# Nanobody mutants against a PilT domain-containing protein

The target was a PilT domain-containing protein from Gammaproteobacteria.

Target sequence: MELLDDPTSEIYFSLASLWEIAIKSSLGKPDFDIDVEALEQGLIQVGCRMLAIELPHILKQAQYPFIHRDPFDRLLMAQAEVENVFFMTADTMILKYQKPYIIDVRSYKN

Starting nanobody (VHH), numbered sequentially: QVQLVESGGGSVQAGGSLRLSCAASGSISSFFVVGWYRQAPGKQRELVAAIISDGSTNYADFVKGRFTISRDNAKNTVYLQMNSLKPEDTAVYYCKAARGGPGPFVLISGYWGQGTQVTVSS

The two are predicted to dock like this:
């Protein structure tokens, strides 16, 4: 199912993900940059919604056991829990949290 | 436009059972994931169980073993069978369905139903 064909299903991109991309871009090769502002604008134009980082997200992620070390992934997990959305991932360390809203992305097309 | 209608709520004594239904006006098989959430008064809404398009299921720890989520594509309905009910299961139960794909996007939402009240008395 394509992103733009389903107006009943909202796809979010998180500021946590954009933040992570901005960090990686600043550490990458000078000739290969990701323009995070242009990326954000493009995602909005194809119908995605931006999910801001709020204090409840920060407080929630601090409650999780330290199974996964990536703070951006833990914050995404917290955002999914607080905002009642589903978190799609293939990351086996995130899947180990066994939260009902964490969906193995490999289940989508099986 | 898709509508989701929950039914099957009501009052039951502790230890009893209820089966909730979430009927879709469109094809329920077209949704990637369907979930049951609950919200007790003054509490944050929380996911209880989810069923994914491949038939796999996820459950919250607090209801695992007592609740079963299932899908009947012929009746266009997702069910939540709730057994061994406890007073702390008292809440409004909501169905949510999403069609969004996995792509590069990791967070997806969808349509909410209107909710159905479940009351478990001691």
């Amino acid at each position: 199912m394509e992103l733009l064909d389903d107006p009943t299903s909202e796809i979010y991109f998180s500021l946590a993900s954009l933040w992570e991309i901005a960090i990686k871009s600043s550490l990458g090769k000078p000739d290969f940059d990701i323009d995070v502002e242009a990326l954000e604008q493009g995602l909005i134009q194809v119908g995605c919604r931006m999910l801001a980082i709020e204090l409840p997200h920060i407080l929630k992620q601090a409650q999780y056991p330290f199974i996964h070390r990536d703070p951006f992934d833990r914050l995404l997990m917290a955002q999914a829990e607080v905002e009642n959305v589903f978190f799609m991932t293939a990351d086996t360390m995130i899947l180990k949290y066994q939260k009902p809203y964490i969906i193995d992305v490999r289940s989508y097309k099986n | 436009q898709v509508q989701l209608v929950e039914s099957g709520g009501g009052s039951v004594q502790a230890g009893g059972s209820l089966r909730l239904s979430c009927a879709a006006s469109g094809s329920i098989s077209s949704f990637f994931v369907v979930g049951w959430y609950r919200q007790a008064p003054g509490k944050q809404r929380e996911l209880v169980a989810a069923i994914i398009s491949d038939g796999s299921t996820n459950y919250a720890d607090f209801v695992k073993g007592r609740f079963t989520i299932s899908r009947d594509n012929a009746k266009n309905t997702v069910y939540l069978q709730m057994n061994s009910l406890k007073p702390e299961d008292t809440a409004v139960y909501y169905c949510k369905a999403a069609r969004g794909g996995p792509g590069p996007f990791v967070l997806i939402s969808g349509y909410w139903g209107q909710g159905t009240q479940v009351t478990v008395s001691s």

All structures and binding effects were computed rather than measured, and would need experiments to confirm them.

## CDR3 and the neighboring nanobody surface

The P102I mutant had about the same predicted affinity as the starting design, which remained the current lead. In CDR3, the binder's P102 had rested against target M88 and Y108, whereas isoleucine found no lasting partner. Framework residue R45 also lost its contact with target N84. The unchanged outcome suggested that these contacts contributed little.

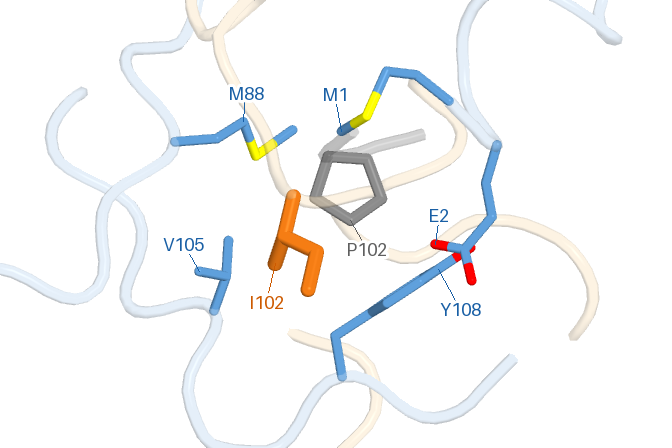
Close-up of P102I with target M88, V105 and Y108, showing the old side chain in gray, the new one in orange and target residues in blue. Dashes in these pictures mark polar contacts in a single prediction; the text goes by what most predictions agree on, which may be fewer bonds.

Swapping in K96Y gave a weaker predicted binder, and the mutation was dropped. At the base of CDR3, K96 had formed a hydrogen bond to the backbone of target N84. Tyrosine gave up that bond and lay against target F86 instead. Binder V33, A50 and V106 gained contacts with target I103, F86 and I11, respectively, while binder R45 lost target N84. A lysine amine is well suited to a backbone carbonyl, and the added nonpolar contact apparently could not replace that pairing.

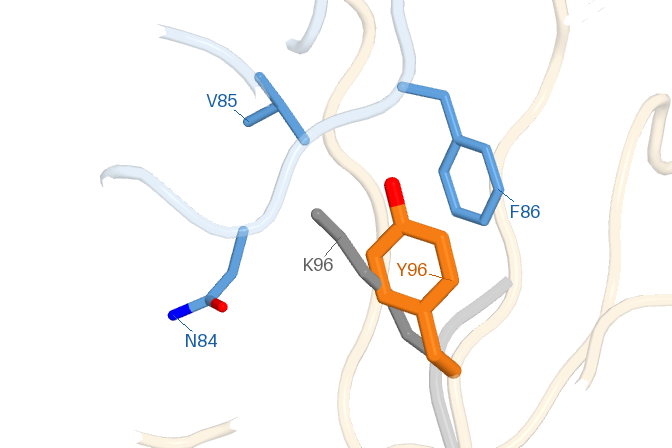
Close-up of K96Y with target N84, V85 and F86.

Together, A50Q and G100N sharply weakened predicted binding, and neither was kept. A50 in CDR2 had only grazed target F86 and P100, and G100 in CDR3 had been just as loosely associated with target I11 and Y108. The mutant could not be placed reliably on the target, so its contacts were unknown. Glutamine may have been too large for the space, or the loop may have needed glycine's flexibility, but the two effects could not be separated.

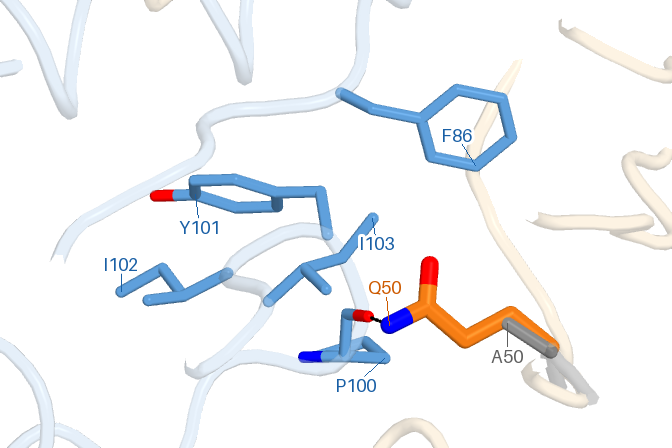
Close-up of A50Q with target F86, P100, Y101, I102 and I103.

## CDR1 and the CDR3 strand

For F32Y with S109N, the prediction was a gain in binding, and this mutant became the current lead. In CDR1, Y32 retained the phenylalanine's contacts with target M88, I103 and Y108 and also reached target V105. In CDR3, N109 preserved the serine's backbone hydrogen bond with target E10 and its contacts with E10 and Y12. It additionally touched target V85 and formed a hydrogen bond to Y12. Binder D54 lost close contact with target S107. Both mutations modestly extended a side chain while preserving its character, which plausibly improved the fit, although neither was tested alone.

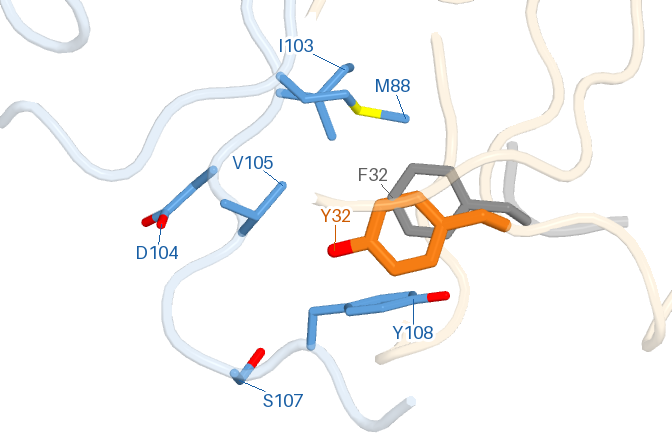
Close-up of F32Y with target M88, I103, D104, V105, S107 and Y108.

Carrying L107V and N109E, the nanobody was predicted to bind far less readily than the current lead, and both were discarded. The binder's L107 had reached target L76, V85 and F87. The shorter valine kept the backbone hydrogen bond with target Y12 and touched Y12 and V85, but no longer reached L76 or F87. Binder E109 retained the asparagine's other contacts but lost its hydrogen bond to Y12, and it brought a negative charge next to target E10. Nearby, binder F105 and V106 lost target L43 and F87, respectively. Poorer hydrophobic filling and charge repulsion were both plausible causes.

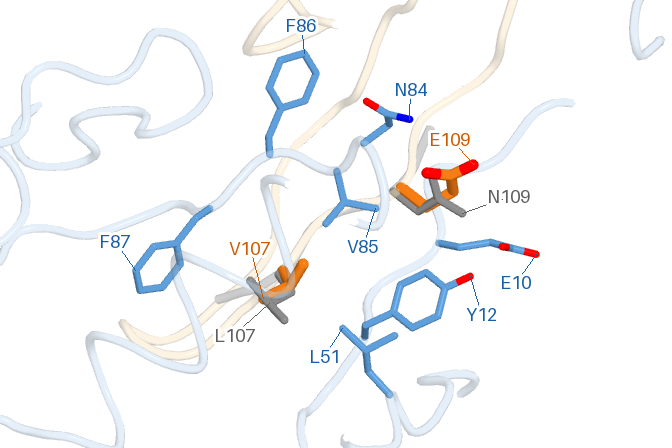
Close-up of L107V and N109E with target E10, Y12, V85 and F87.

The L107G/N109S mutant had lower predicted affinity, leaving the current lead in place. Glycine preserved the backbone bond with target Y12 but surrendered the leucine's contacts with L76, V85 and F87. Returning binder position 109 to serine removed the contact with target V85 and the hydrogen bond to Y12. Binder V106 also lost its backbone bond with target M88, suggesting looser pairing between CDR3 and the target's strands. The contacts did not explain why this loss was smaller than that of L107V/N109E, although serine did avoid the added charge.

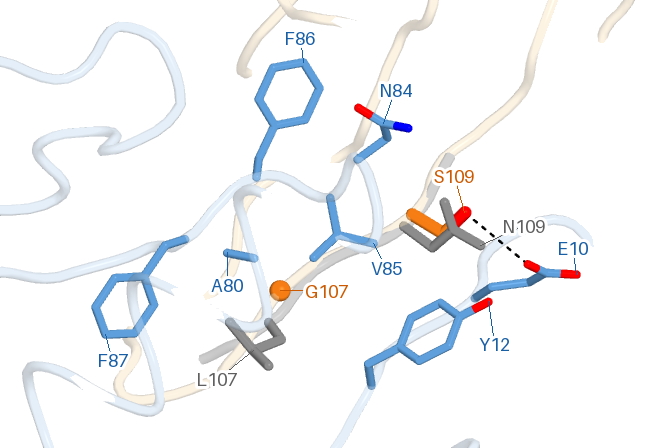
Close-up of L107G and N109S with target E10, Y12, V85 and F87.

With V106Y swapped in, predicted binding matched that of the current lead, so valine was retained. This CDR3 residue had touched target F87 and M88 and formed a backbone hydrogen bond with M88. Tyrosine kept the bond and the F87 contact but no longer rested against M88. Tolerance of so large a change suggested that the position contributed mainly through its backbone.

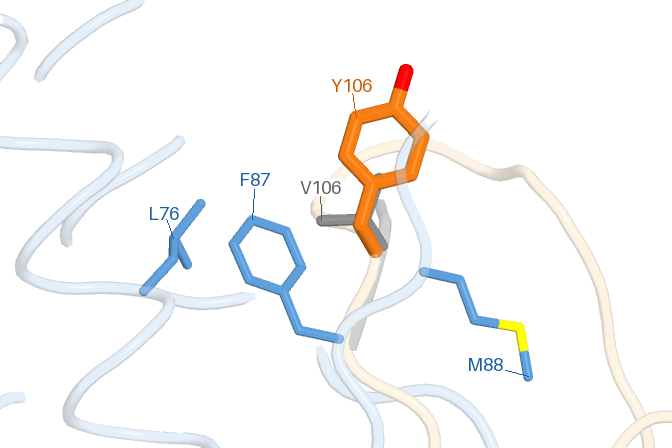
Close-up of V106Y with target L76, F87 and M88.

## The turn of CDR3

G101N left predicted binding essentially as it was and was not carried forward. The binder's G101 had been at the fringe of the interface, brushing target M88 and Y108, and asparagine made no persistent contact. The loop seemed able to accommodate this polar side chain without offering it a partner.

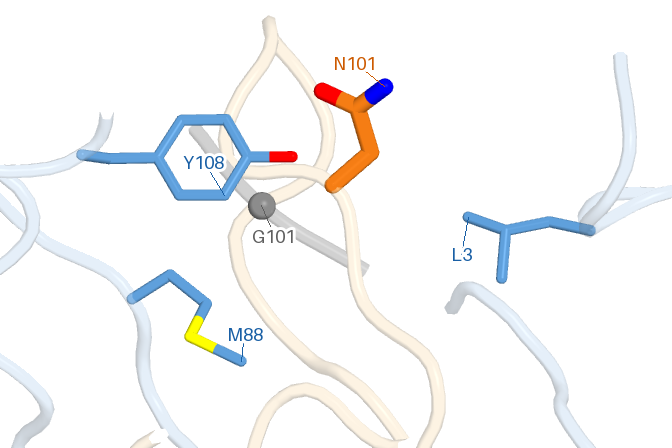
Close-up of G101N with target L3, M88 and Y108.

The computed result for A98G with G101L was a loss of binding, and the pair was dropped. In the current lead, A98 of CDR3 lay against target F86. Glycine lost this contact and only skimmed target E10, while L101 made little more than a glancing contact with target I11. Binder Y32, K96 and F105 also lost contacts with target V105, F86 and L43, respectively. Removing the alanine methyl group may have loosened the fit around F86. The earlier tolerance of asparagine at binder position 101 did not rule out a cost from leucine.

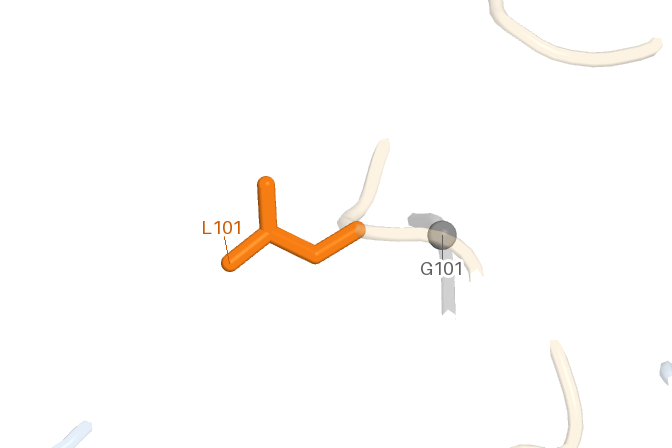
Close-up of G101L, with the old binder laid onto the new pose and no target residue near enough to be drawn.

## CDR3 along the target's strands and adjoining helix

Bearing L107F, the nanobody was predicted to bind more readily, and it became the current lead. Phenylalanine kept the backbone bond with target Y12 and the leucine's contacts with L76, V85 and F87. Its ring also reached target Y12, S14 and L51 in the strands and Q79 and A80 in the helix. These residues appeared to line a largely hydrophobic pocket that leucine had only partly filled.

The surrounding contacts shifted as well. Binder F105 gained a backbone bond with target M88, binder P104 met target T89, and binder P102 exchanged target V105 and Y108 for I11. Binder Y32 lost target V105. Because this was a single mutation, the predicted gain could be assigned to F107, probably through both pocket filling and better seating of the loop.

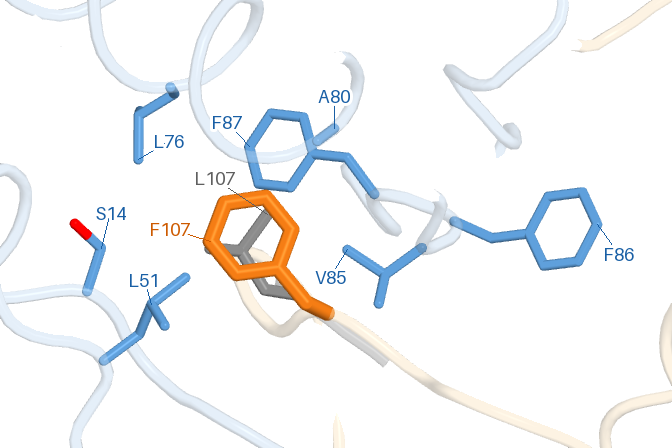
Close-up of L107F with target S14, L51, L76, A80, V85 and F87.

The R99Y/F105H/I108V mutant gained predicted affinity and replaced the current lead, with all three CDR3 mutations carried forward. Binder R99 had been only marginally near target D6 and S9, and tyrosine was similarly peripheral beside target M88. Binder H105 kept the phenylalanine's backbone bond with M88 and added contact with target F87. Binder V108 retained the isoleucine's backbone bond with target F86 and its contact with M88, although it no longer leaned on F86. In CDR1, Y32 regained target V105 and V33 reached target I103. The slightly smaller side chains at binder positions 105 and 108 may have let the nanobody settle more closely, but no single mutation could be credited.

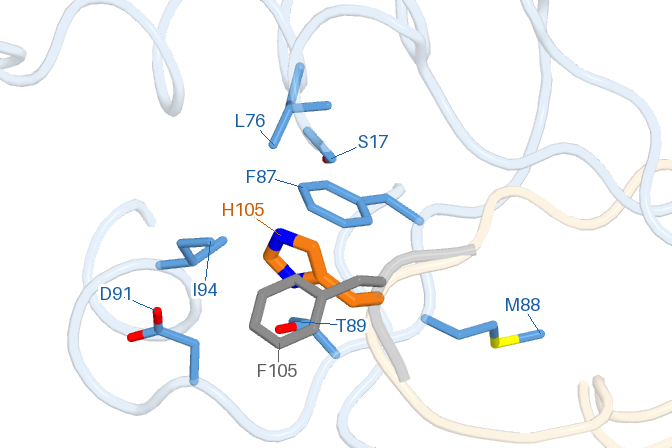
Close-up of F105H with target L76, F87, M88 and T89.

Swapping in F107W produced a much weaker predicted binder, so phenylalanine stayed. Tryptophan kept the backbone bond with target Y12 and most of the pocket contacts. It lost target A80 but added F13 and a hydrogen bond to the backbone of L76, and framework Q44 gained a bond to the backbone of target V82. These contacts alone did not explain the large drop. One possibility was that the bulkier indole exceeded the pocket's capacity and fitted only with strain.

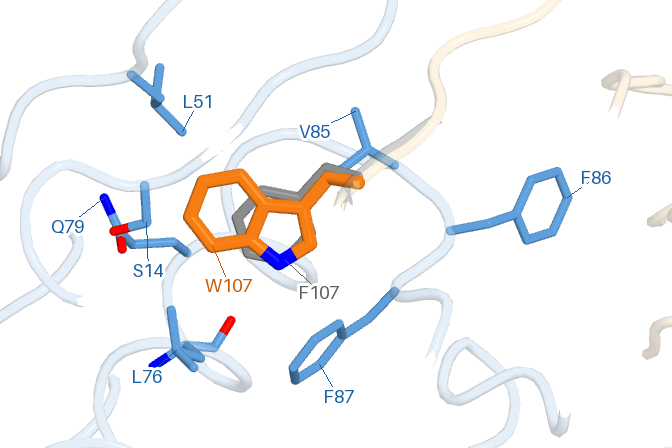
Close-up of F107W with target S14, L51, L76, Q79, V85 and F87.

H105P weakened predicted binding and was not adopted. Proline still touched target F87 and added T89, but the histidine's backbone bond with target M88 disappeared. Binder P102, P104 and V106 lost contacts with target I11, T89 and M88, respectively, while framework Q44 and R45 gained interactions with target V82 and N84. Proline has no backbone NH and restricts the chain's shape, so it probably disrupted a pairing that both phenylalanine and histidine could support.

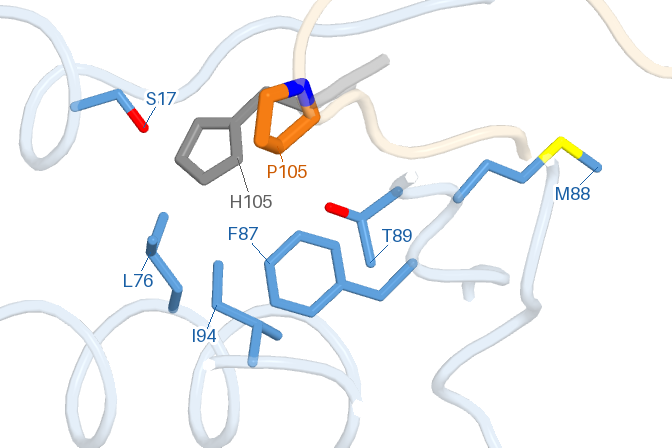
Close-up of H105P with target F87, M88 and T89.

For I52L with F107G, the prediction was a large loss, and the current lead was unchanged. In CDR2, L52 touched target I103 just as isoleucine had. Binder G107 kept only the backbone bond with target Y12, leaving the pocket empty. Binder V33 and H105 lost target I103 and F87, and new contacts from binder A60, V108 and N109 to target P100, I11 and Y12, respectively, did not compensate. Removal of the ring was the likelier cause, though I52L was not tested separately.

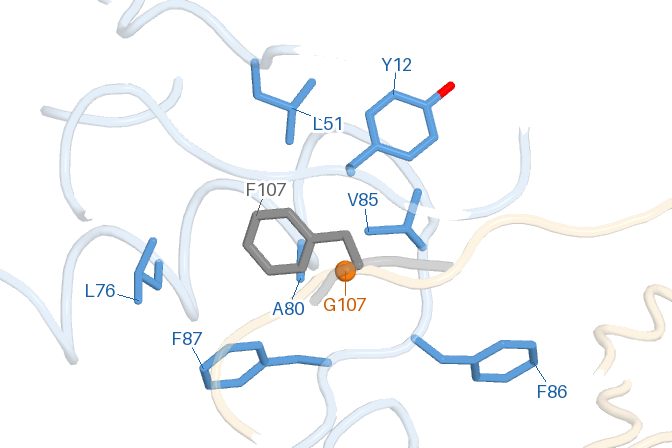
Close-up of F107G with target Y12, L51, L76, A80, V85 and F87.

## CDR contacts around target F86 and M88

With Y32L, F107G and V108R, the nanobody was expected to bind far less readily, and none of the three was kept. Binder Y32 had contacted target M88, I103, V105 and Y108 and formed a hydrogen bond to the backbone of D104. Binder F107 had filled the pocket, and V108 had paired with the backbone of target F86 while touching M88. No dependable bound arrangement emerged for the mutant. Losing two aromatic rings and introducing a long, charged side chain at a nonpolar surface could each have contributed.

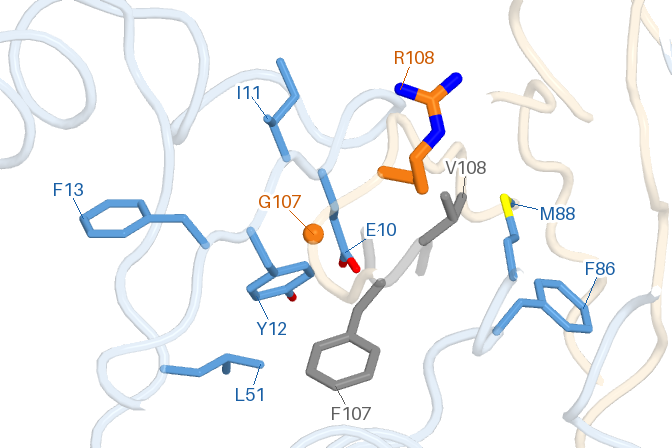
Close-up of F107G and V108R with target I11, Y12, L51, F86 and M88.

The G35Y/Y59F/P102G mutant had far lower predicted affinity and was also discarded. G35 in CDR1 had been in faint contact with target F86, and Y59 in CDR2 with target Q98 and P100. P102 in CDR3 had rested on target I11 and V46. The mutant's position on the target was too uncertain to assign contacts. A tyrosine in place of G35 might have crowded F86, and glycine might have loosened CDR3, but the cause remained unresolved.

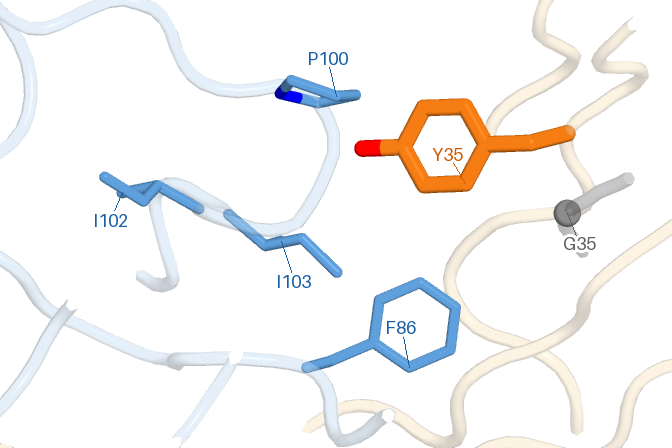
Close-up of G35Y with target F86, P100, I102 and I103.

## The resulting interface

The best design overall combined F32Y, R99Y, F105H, L107F, I108V and S109N. It was predicted to bind far better than the starting nanobody, with a confidently modelled interface.

Final sequence: QVQLVESGGGSVQAGGSLRLSCAASGSISSFYVVGWYRQAPGKQRELVAAIISDGSTNYADFVKGRFTISRDNAKNTVYLQMNSLKPEDTAVYYCKAAYGGPGPHVFVNGYWGQGTQVTVSS

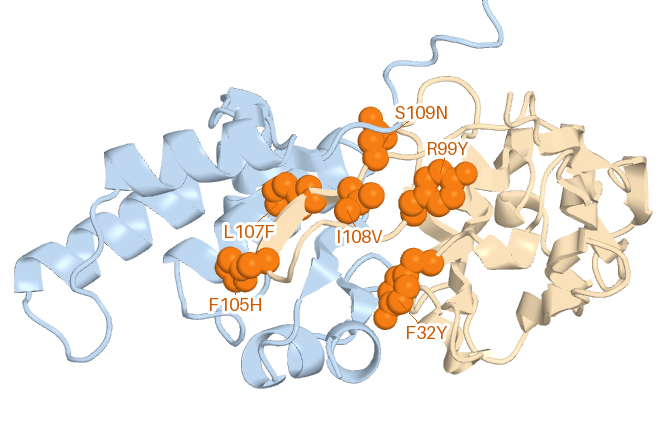
The whole final complex, with the target in pale blue, the binder in pale orange and side chains that differ from the start as orange spheres.

The predictions favored a CDR3 whose residues 105 to 109 formed backbone hydrogen bonds with target E10, Y12, F86 and M88. Binder position 107 showed the clearest side-chain preference, in the pocket bounded by target Y12, S14, L51, L76, Q79, A80, V85 and F87. Phenylalanine outperformed leucine there, tryptophan was strongly disfavored, and every mutant containing valine or glycine at that position lost predicted affinity.

Around this anchor, the favored design placed an aromatic ring at binder position 32 against target M88, I103 and Y108, and a lysine at 96 to reach the backbone of target N84. It carried histidine at 105, a compact hydrophobic residue at 108 and a neutral polar residue at 109, although these choices and Y32 were supported only in combination. Binder positions 101, 102 and 106 each tolerated a substitution without benefit.

Beyond a poorly sized residue at 107, the predictions argued against proline at binder position 105 and tyrosine at 96. More tentatively, because the evidence came from combined mutations, they disfavored charges at 108 and 109 and changes to the small binder residues G35, A50 and A98 near target F86.